The binder covers a patch of helices, loops and strands on a helix-turn-helix DNA-binding domain protein, a surface that mixes aromatic side chains, arginines and exposed backbone. It is a 76-residue minibinder that meets the target with its first two helices, mainly the second. Every structure here is computed, and every gain, loss or tie is an estimate rather than a measurement.

Target sequence: MKVLITRGVHRVLTAIHDAPAPPTGLEICRTTGKGSGTVYPILDRLGRAGWIGTRPHPTRDGAWVYHLTYLGQLRAGLEPAARRE

Starting binder sequence: MSKEEILKIMKSAKPIVAKGLDDKSLSEETKESLDSIMSQFYQFAFKVENGIDPSKIKKKVIKALEKFAEIIKRLQ

Structure prediction before any mutation:
């Protein structure tokens, strides 16, 4: 599945990357300033493309936190060696 | 309840959950619950749409729908 890197997608990826701990979807909404109707579909697309993964929230049963995969870091331009023309 | 019925209810519930997540007047506890509900919706839909057996997550998503209904009832 291919994901276009819109401004919104980049902001979500950056929010996950820069977070001190893997954030929930609600925390990503707060960091980006974007509504849940924008953020959650972006998280869905990123997850389906393999750019982010989920882990159980450390203390809240049923909650999830997000992290960038290696592919997600590469696509967000977070690795110095990422090559795109 | 079938996976098709669950998906249909989820589609109806998603915009309401999203509105709650964006509502500044709701408690942090309520918003945390809505975040969990929304996450379960998307994970269930992913498994069904990719032909992955959703049996393990089906029970969780039914509980999420029950929690959603409880939250909506309190807001009324």
């Amino acid at each position: 599945m291919k994901v276009l890197i819109t401004r919104g997608v980049h902001r979500v990826l950056t929010a996950i990357h820069d977070a001190p701990a893997p954030p929930t979807g609600l925390e990503i909404c707060r960091t980006t300033g974007k509504g849940s109707g924008t953020v959650y579909p972006i998280l869905d697309r990123l997850g389906r493309a393999g750019w982010i993964g989920t882990r159980p929230h450390p203390t809240r049963d049923g909650a999830w936190v997000y992290h960038l995969t290696y592919l997600g870091q590469l696509r967000a331009g977070l690795e110095p060696a990422a090559r795109r023309e | 309840m079938s996976k098709e019925e669950i998906l249909k209810i989820m589609k109806s519930a998603k915009p309401i959950v999203a509105k709650g997540l964006d509502d500044k007047s709701l408690s942090e506890e309520t918003k945390e619950s809505l975040d969990s509900i929304m996450s379960q919706f998307y994970q269930f839909a992913f498994k069904v749409e990719n032909g992955i057996d959703p049996s393990k997550i089906k029970k969780k998503v039914i509980k999420a729908l029950e929690k959603f209904a409880e939250i909506i009832k309190r807001l009324q």

Each design is made from the best design so far and compared with it, beginning with the starting binder. Substitutions are always in the binder.

Problem: What happens when K31Y and S36L put two larger, less polar side chains on the binder's second helix?

Solution: The pair is computed to be unfavorable. Tyr31 rests on target Leu26, replacing a lysine that sits near the like charge of target Arg30. Binder Leu36 keeps the serine's contact with target Ala63 and adds Gly62, but binder Glu32 loses its backbone hydrogen bond to target Arg60. These contacts do not clearly explain the decline, and neither substitution is kept.

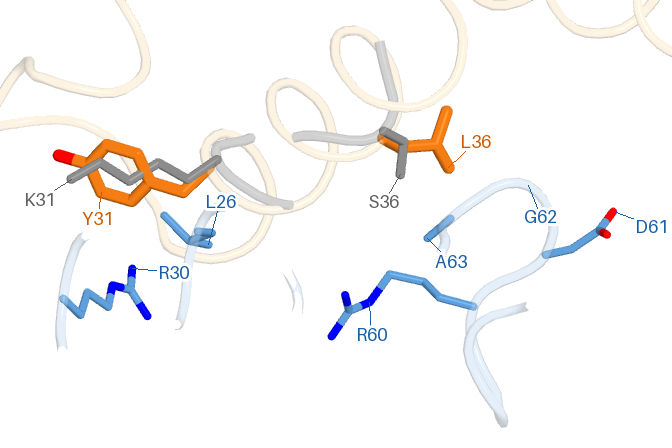
K31Y and S36L near target Leu26, Arg30, Gly62 and Ala63, with old side chains gray, new ones orange and target residues blue. These views use one predicted model apiece and draw its polar contacts as dashes; the discussion ignores those that don't recur across predictions.

Problem: How does the design respond to P54A and K73E, both in the third helix?

Solution: The calculation is essentially indifferent. Neither position touches the target consistently before or after, which probably explains why removing a proline and reversing a charge matter so little. The starting binder stays in place.

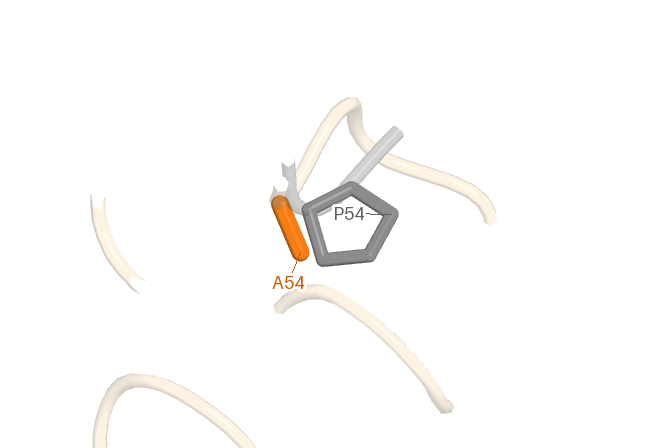
P54A, with no target residue close enough to draw.

Problem: D22E lengthens an acid in the first helix, and A45V enlarges a side chain in the second. What follows?

Solution: The modelled interface deteriorates sharply. Glu22 preserves the aspartate's hydrogen bonds to target Ser36 and its backbone, but no longer lies against target Gly35. Position 45 only grazes target Arg48 in either form. The longer acid may fit less well, or the branched valine may suit the helix poorly; such small contact changes leave the cause open.

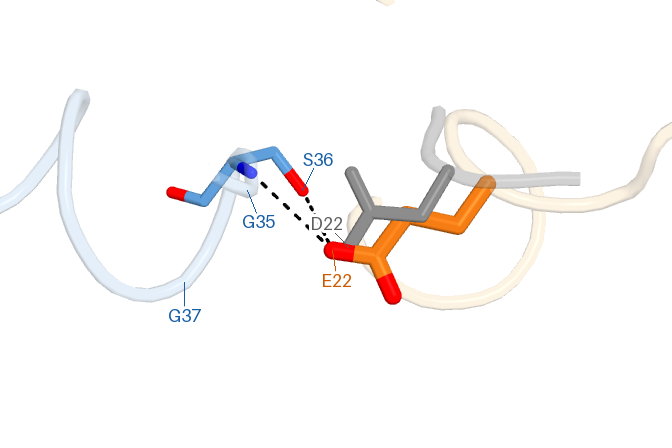
D22E beside target Gly35, Ser36 and Gly37.

Problem: What comes of combining D35N and Q43G in the second helix?

Solution: This design is strongly disfavored by the calculation and has no reliable docked arrangement. In the starting binder, Asp35 hydrogen-bonds to target Tyr40 and the backbone of Gly25 and Leu26, while Gln43 leans on target Trp64. Asparagine keeps the aspartate's size but lacks its charge, and glycine removes a side chain and tends to loosen helices. Either could be responsible.

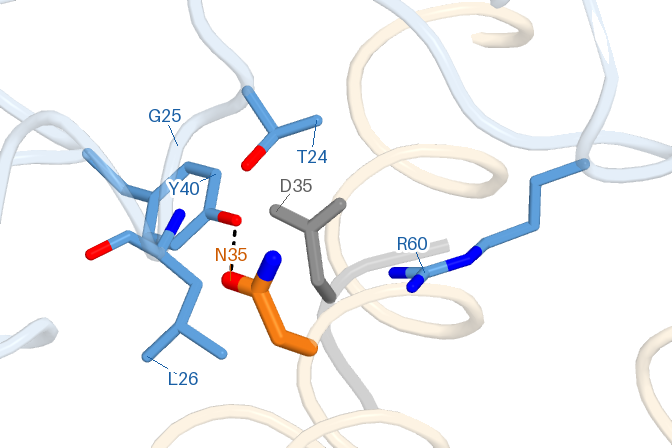
D35N among target Gly25, Leu26 and Tyr40.

Problem: D22A removes an acid from the first helix while S39D adds one to the second. How does the exchange fare?

Solution: It is expected to hurt badly, and the binder can no longer be placed with confidence. Alanine cannot make the side-chain hydrogen bonds that Asp22 offers target Ser36. Aspartate puts a charge where Ser39 touches target Trp64, plausibly a costly place to shed water. The two effects cannot be separated.

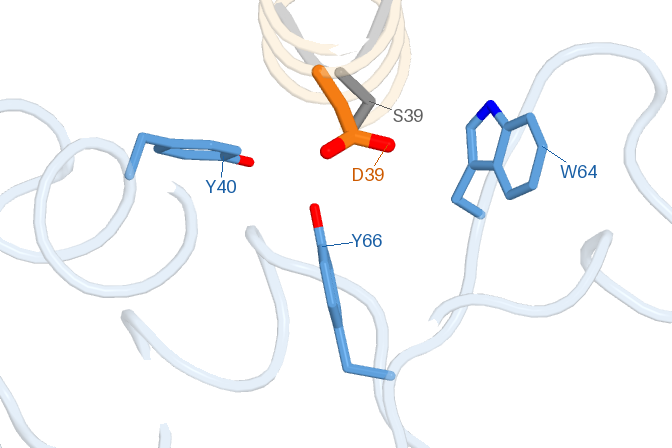
S39D, overlaid on the earlier pose, near target Tyr40, Trp64 and Tyr66.

Problem: What does S12G do on its own in the first helix?

Solution: The computed effect is neutral. Neither serine nor glycine has a lasting contact with the target here. Elsewhere, binder Lys31 settles against target Leu26 without an evident benefit, and the substitution is not kept.

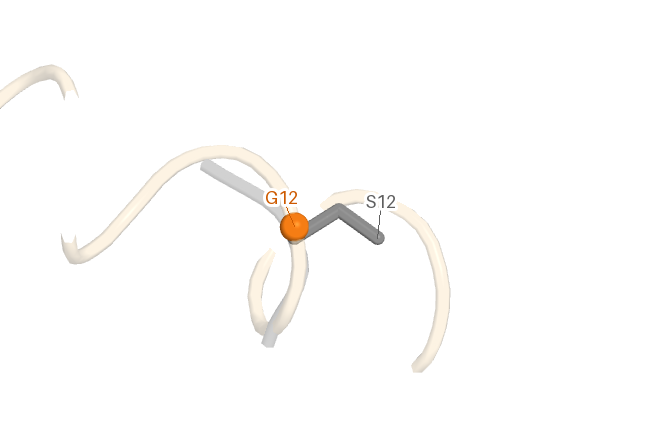
S12G, with no target residue within drawing range.

Problem: What if D35W and S39L place hydrophobic side chains on neighboring turns of the second helix?

Solution: The design underperforms by a wide margin in silico, with no trustworthy binding position. Tryptophan is far bulkier than Asp35 and cannot accept its hydrogen bonds from the target backbone. Leucine seems chemically reasonable beside target Trp64, where Ser39 sits, but its own effect cannot be read from this pair.

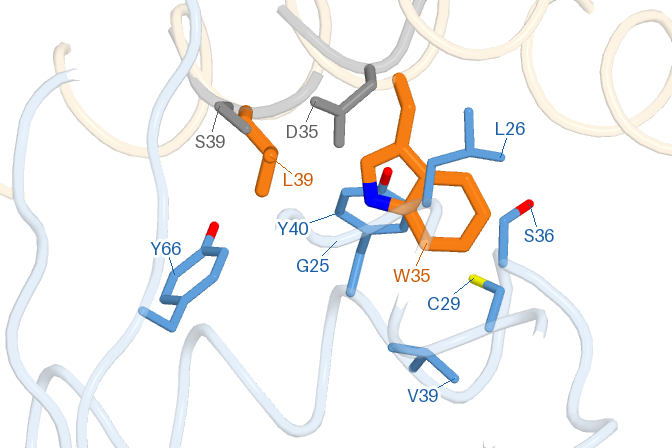
D35W and S39L, superimposed on the earlier pose, near target Gly25, Leu26, Tyr40 and Tyr66.

Problem: E28A and D35F replace two acids of the second helix with nonpolar residues. What is the result?

Solution: The pair is computed to be highly unfavorable. Ala28 gives up the salt bridge to target Arg30 and only brushes Leu26. Phe35 trades the aspartate's hydrogen bonds for packing against target Gly25, Leu26, Ser36, Tyr40 and Leu43. The binder shifts, bringing its Val17 onto target Tyr40 and its Lys14 into a salt bridge with target Asp44, though also near the like charge of Arg48. Binder Ala18 and Asp22 lose their hydrogen bonds to target Ser36. The added packing apparently cannot replace the polar links.

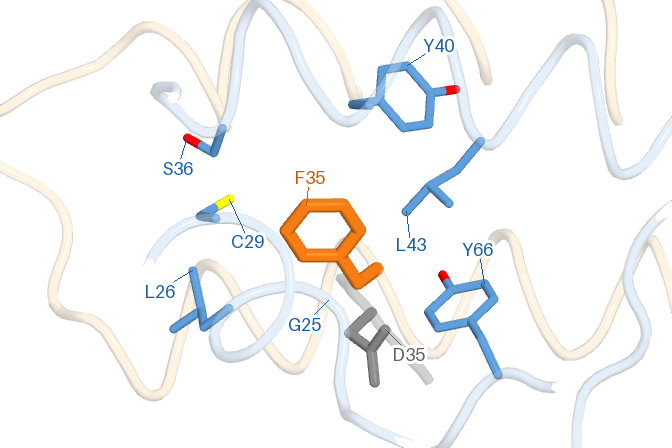
D35F near target Gly25, Leu26, Tyr40 and Leu43, with the old binder laid onto the new pose.

Problem: How do E28D and S39A, which each trim a second-helix side chain, affect the design?

Solution: The modelled interface holds about level. Asp28 still forms the salt bridge with target Arg30, Ala39 still touches target Trp64, and binder Lys31 gains contact with target Leu26. This suggests that position 28 accepts either acid and that the Ser39 hydroxyl is dispensable. The starting binder remains the best design so far.

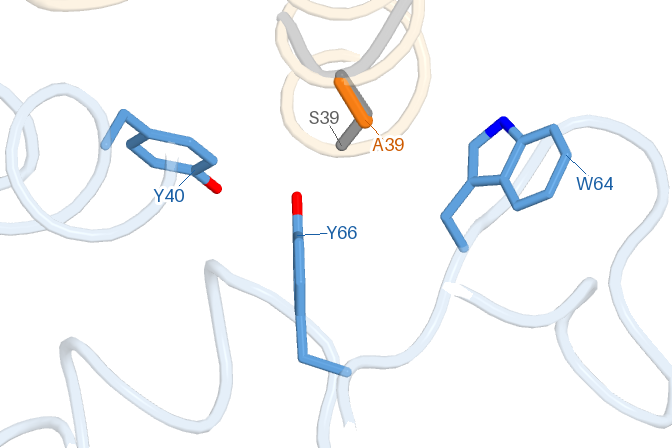
S39A beside target Tyr40, Trp64 and Tyr66.

Problem: What happens with D22L in the first helix and F46Q in the second?

Solution: The calculation disfavors them heavily and finds no dependable pose. Leucine lacks the oxygens with which Asp22 engages target Ser36, while glutamine removes the ring that Phe46 lays against target Arg48. Contacts at opposite ends of the interface are at stake together, so neither substitution can take all the blame.

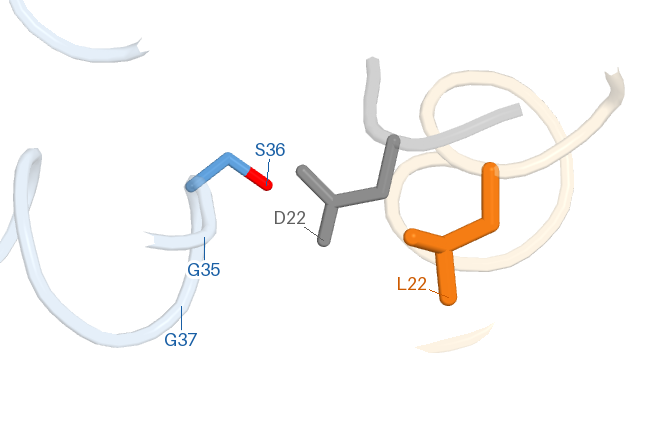
D22L, placed on the earlier pose, beside target Gly35, Ser36 and Gly37.

Problem: How does D35W fare when its partner is Q43L, two turns farther along the helix?

Solution: The combination is expected to hurt severely, and the docking is again uncertain. Leucine could in principle take over the contact of Gln43 with target Trp64. Both D35W designs remove the carboxylate that engages target Gly25, Leu26 and Tyr40, making that loss the likelier cause.

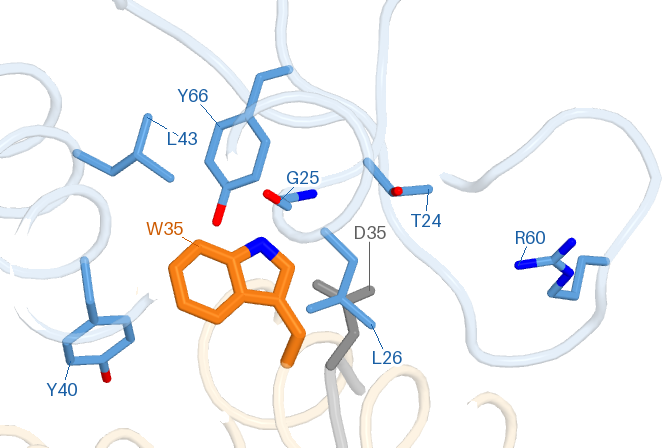
D35W surrounded by target Gly25, Leu26, Tyr40 and Tyr66.

Problem: What is the effect of pairing K31G with D35N, one turn apart in the second helix?

Solution: A large deterioration is computed, and no convincing complex emerges. Glycine removes the positive charge near target Arg30 but may weaken the helix. Asparagine turns one of the Asp35 hydrogen-bond acceptors into a donor, probably a poorer match for the target's backbone NH groups. Both D35N designs also introduce a glycine, so that reading stays tentative.

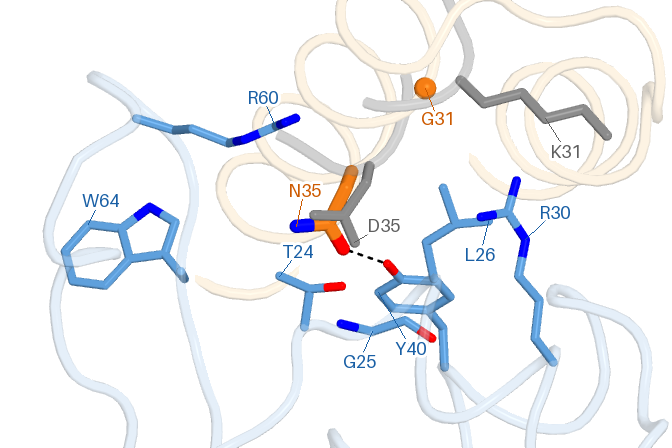
K31G and D35N near target Gly25, Leu26, Arg30 and Tyr40.

Problem: A18R and E32W add bulk to the first and second helices. Where does that leave the design?

Solution: It underperforms greatly in silico, and its position on the target is unresolved. Ala18 sits close enough to target Ser36 for a backbone hydrogen bond, so arginine may crowd that approach. Tryptophan removes the negative charge of Glu32 beside target Arg60. Either change might account for the result.

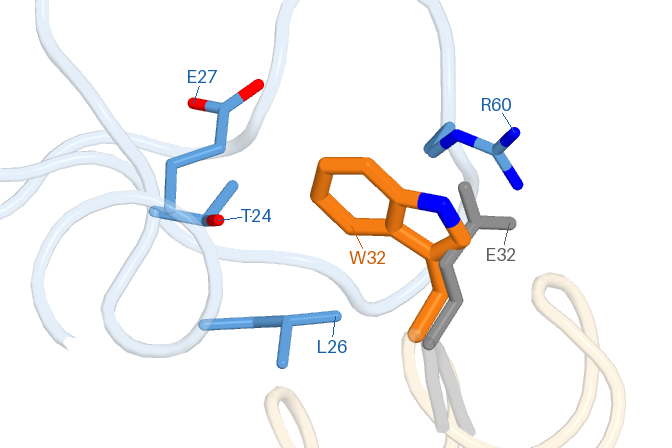
E32W near target Thr24, Leu26, Glu27 and Arg60.

Problem: What if E28K and E32R turn two negative charges on the second helix positive?

Solution: The reversal is computed to be very unfavorable. Lys28 loses the salt bridge to target Arg30 and finds no stable partner. Arg32 still lies against target Arg60, but now sets like charges side by side. This arginine-bearing edge of the target appears to prefer acids.

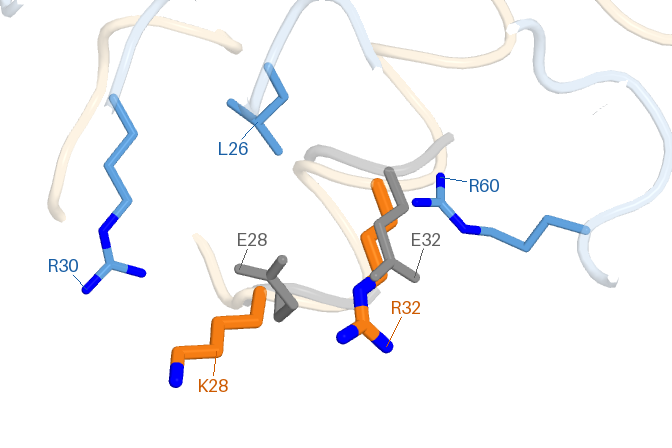
E28K and E32R facing target Leu26, Arg30 and Arg60.

Problem: What does S39F do alone, in the middle of the second helix?

Solution: The modelled interface improves. Where serine touches only target Trp64, phenylalanine reaches Thr54 as well, probably filling space over the target's strands with a nonpolar ring. Binder Lys31 now meets target Leu26, and binder Ser36 hydrogen-bonds to the backbone of target Gly62 in place of binder Gln40. The design comes out ahead despite losing the Glu32 backbone bond to target Arg60 and the Gln43 contact with target Trp64. S39F is carried forward in the new best design so far.

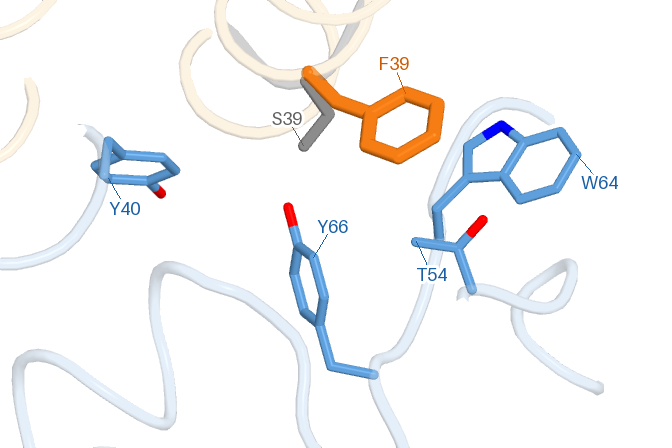
S39F among target Tyr40, Thr54, Trp64 and Tyr66.

Problem: With Phe39 in place, what is the effect of D35H in the same helix?

Solution: It is strongly disfavored by the calculation, which cannot settle on a bound pose. This time the effect belongs to position 35 alone. Histidine can form hydrogen bonds, but it is larger and mostly uncharged. Target Gly25 and Leu26 lie at the start of a helix, where free backbone NH groups suit a compact carboxylate, an inference that fits every replacement tried here.

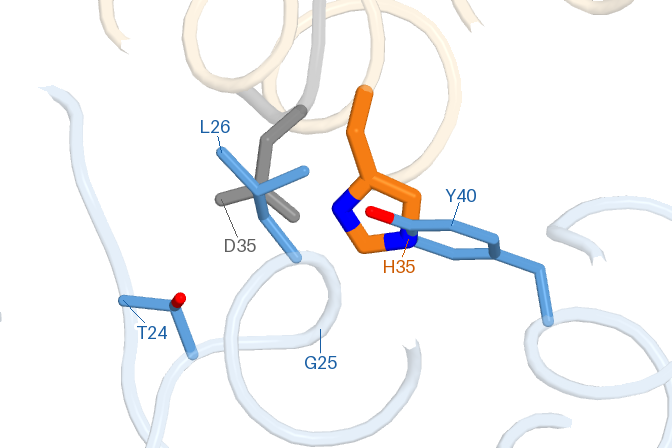
D35H, set onto the earlier pose, near target Thr24, Gly25, Leu26 and Tyr40.

Problem: What happens when K31L in the second helix and K56V in the third replace two lysines?

Solution: This design outperforms the best design so far in silico. Leu31 keeps the lysine's contact with target Leu26 while removing the like charge near Arg30. Binder Phe39 also extends to target Tyr66, and binder Tyr42 to target Pro41. Position 56 stays clear of the target, so K31L is the more plausible contributor, though it is not tested alone. Both substitutions are carried forward.

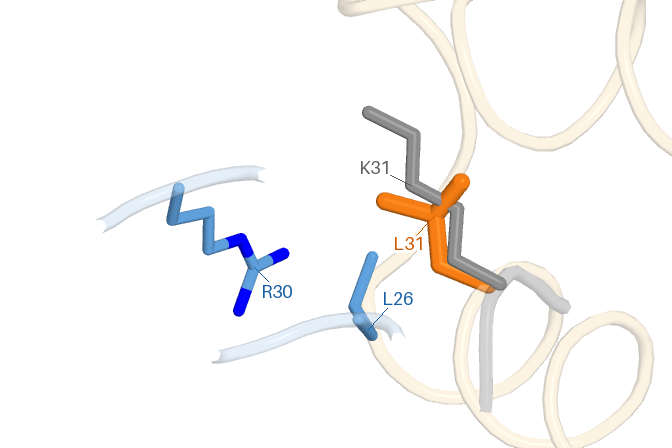
K31L beside target Leu26 and Arg30.

Problem: How do A18N in the first helix and L31V in the second change the picture?

Solution: They are expected to hurt greatly, leaving no credible docking. Asparagine adds bulk where Ala18 closely approaches target Ser36. Valine is shorter than leucine and less suited to helices, so it may lose the contact with target Leu26. The cause remains ambiguous, and neither is kept.

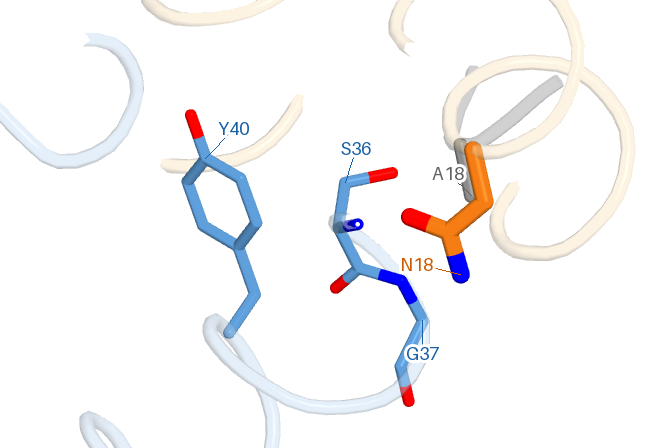
A18N, mapped onto the earlier pose, near target Ser36, Gly37 and Tyr40.

The best design overall carries K31L, S39F and K56V. It is computed to be far more favorable than the starting binder, and its interface is predicted with confidence.

Final binder sequence: MSKEEILKIMKSAKPIVAKGLDDKSLSEETLESLDSIMFQFYQFAFKVENGIDPSVIKKKVIKALEKFAEIIKRLQ

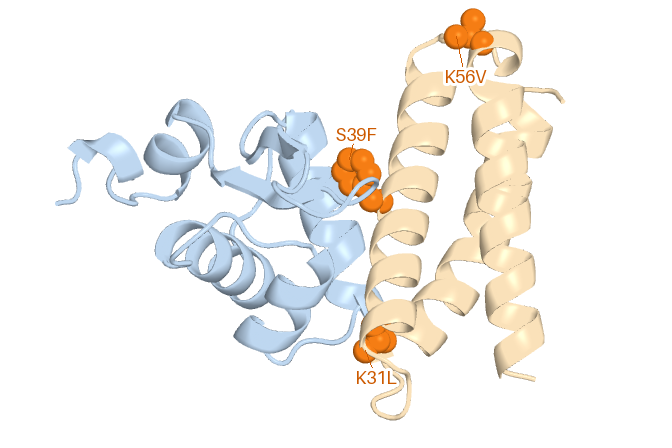
The final complex, with the target pale blue, the binder pale orange and the side chains that differ from the start as orange spheres.

For this target, the predictions favor precise polar anchors flanking a hydrophobic center. The clearest anchor is binder Asp35, bonded to target Tyr40 and the backbone of Gly25 and Leu26; every design that replaces it falls far behind. Asp22 and a small Ala18 at target Ser36 also look worth keeping, although they are only ever changed alongside other positions. Acids at binder positions 28, 32 and 49 pair with target Arg30, Arg60 and Arg48, and either acid appears acceptable at 28.

For packing, the predictions favor phenylalanine at binder position 39, against target Thr54, Trp64 and Tyr66, and probably leucine at 31, against target Leu26. Binder Leu21, Met38 and Tyr42 surround target Tyr40, and binder Phe46 covers target Arg48. The calculations argue against trading the polar anchors for bulk, enlarging position 18, or pointing positive charges at target Arg30 and Arg60.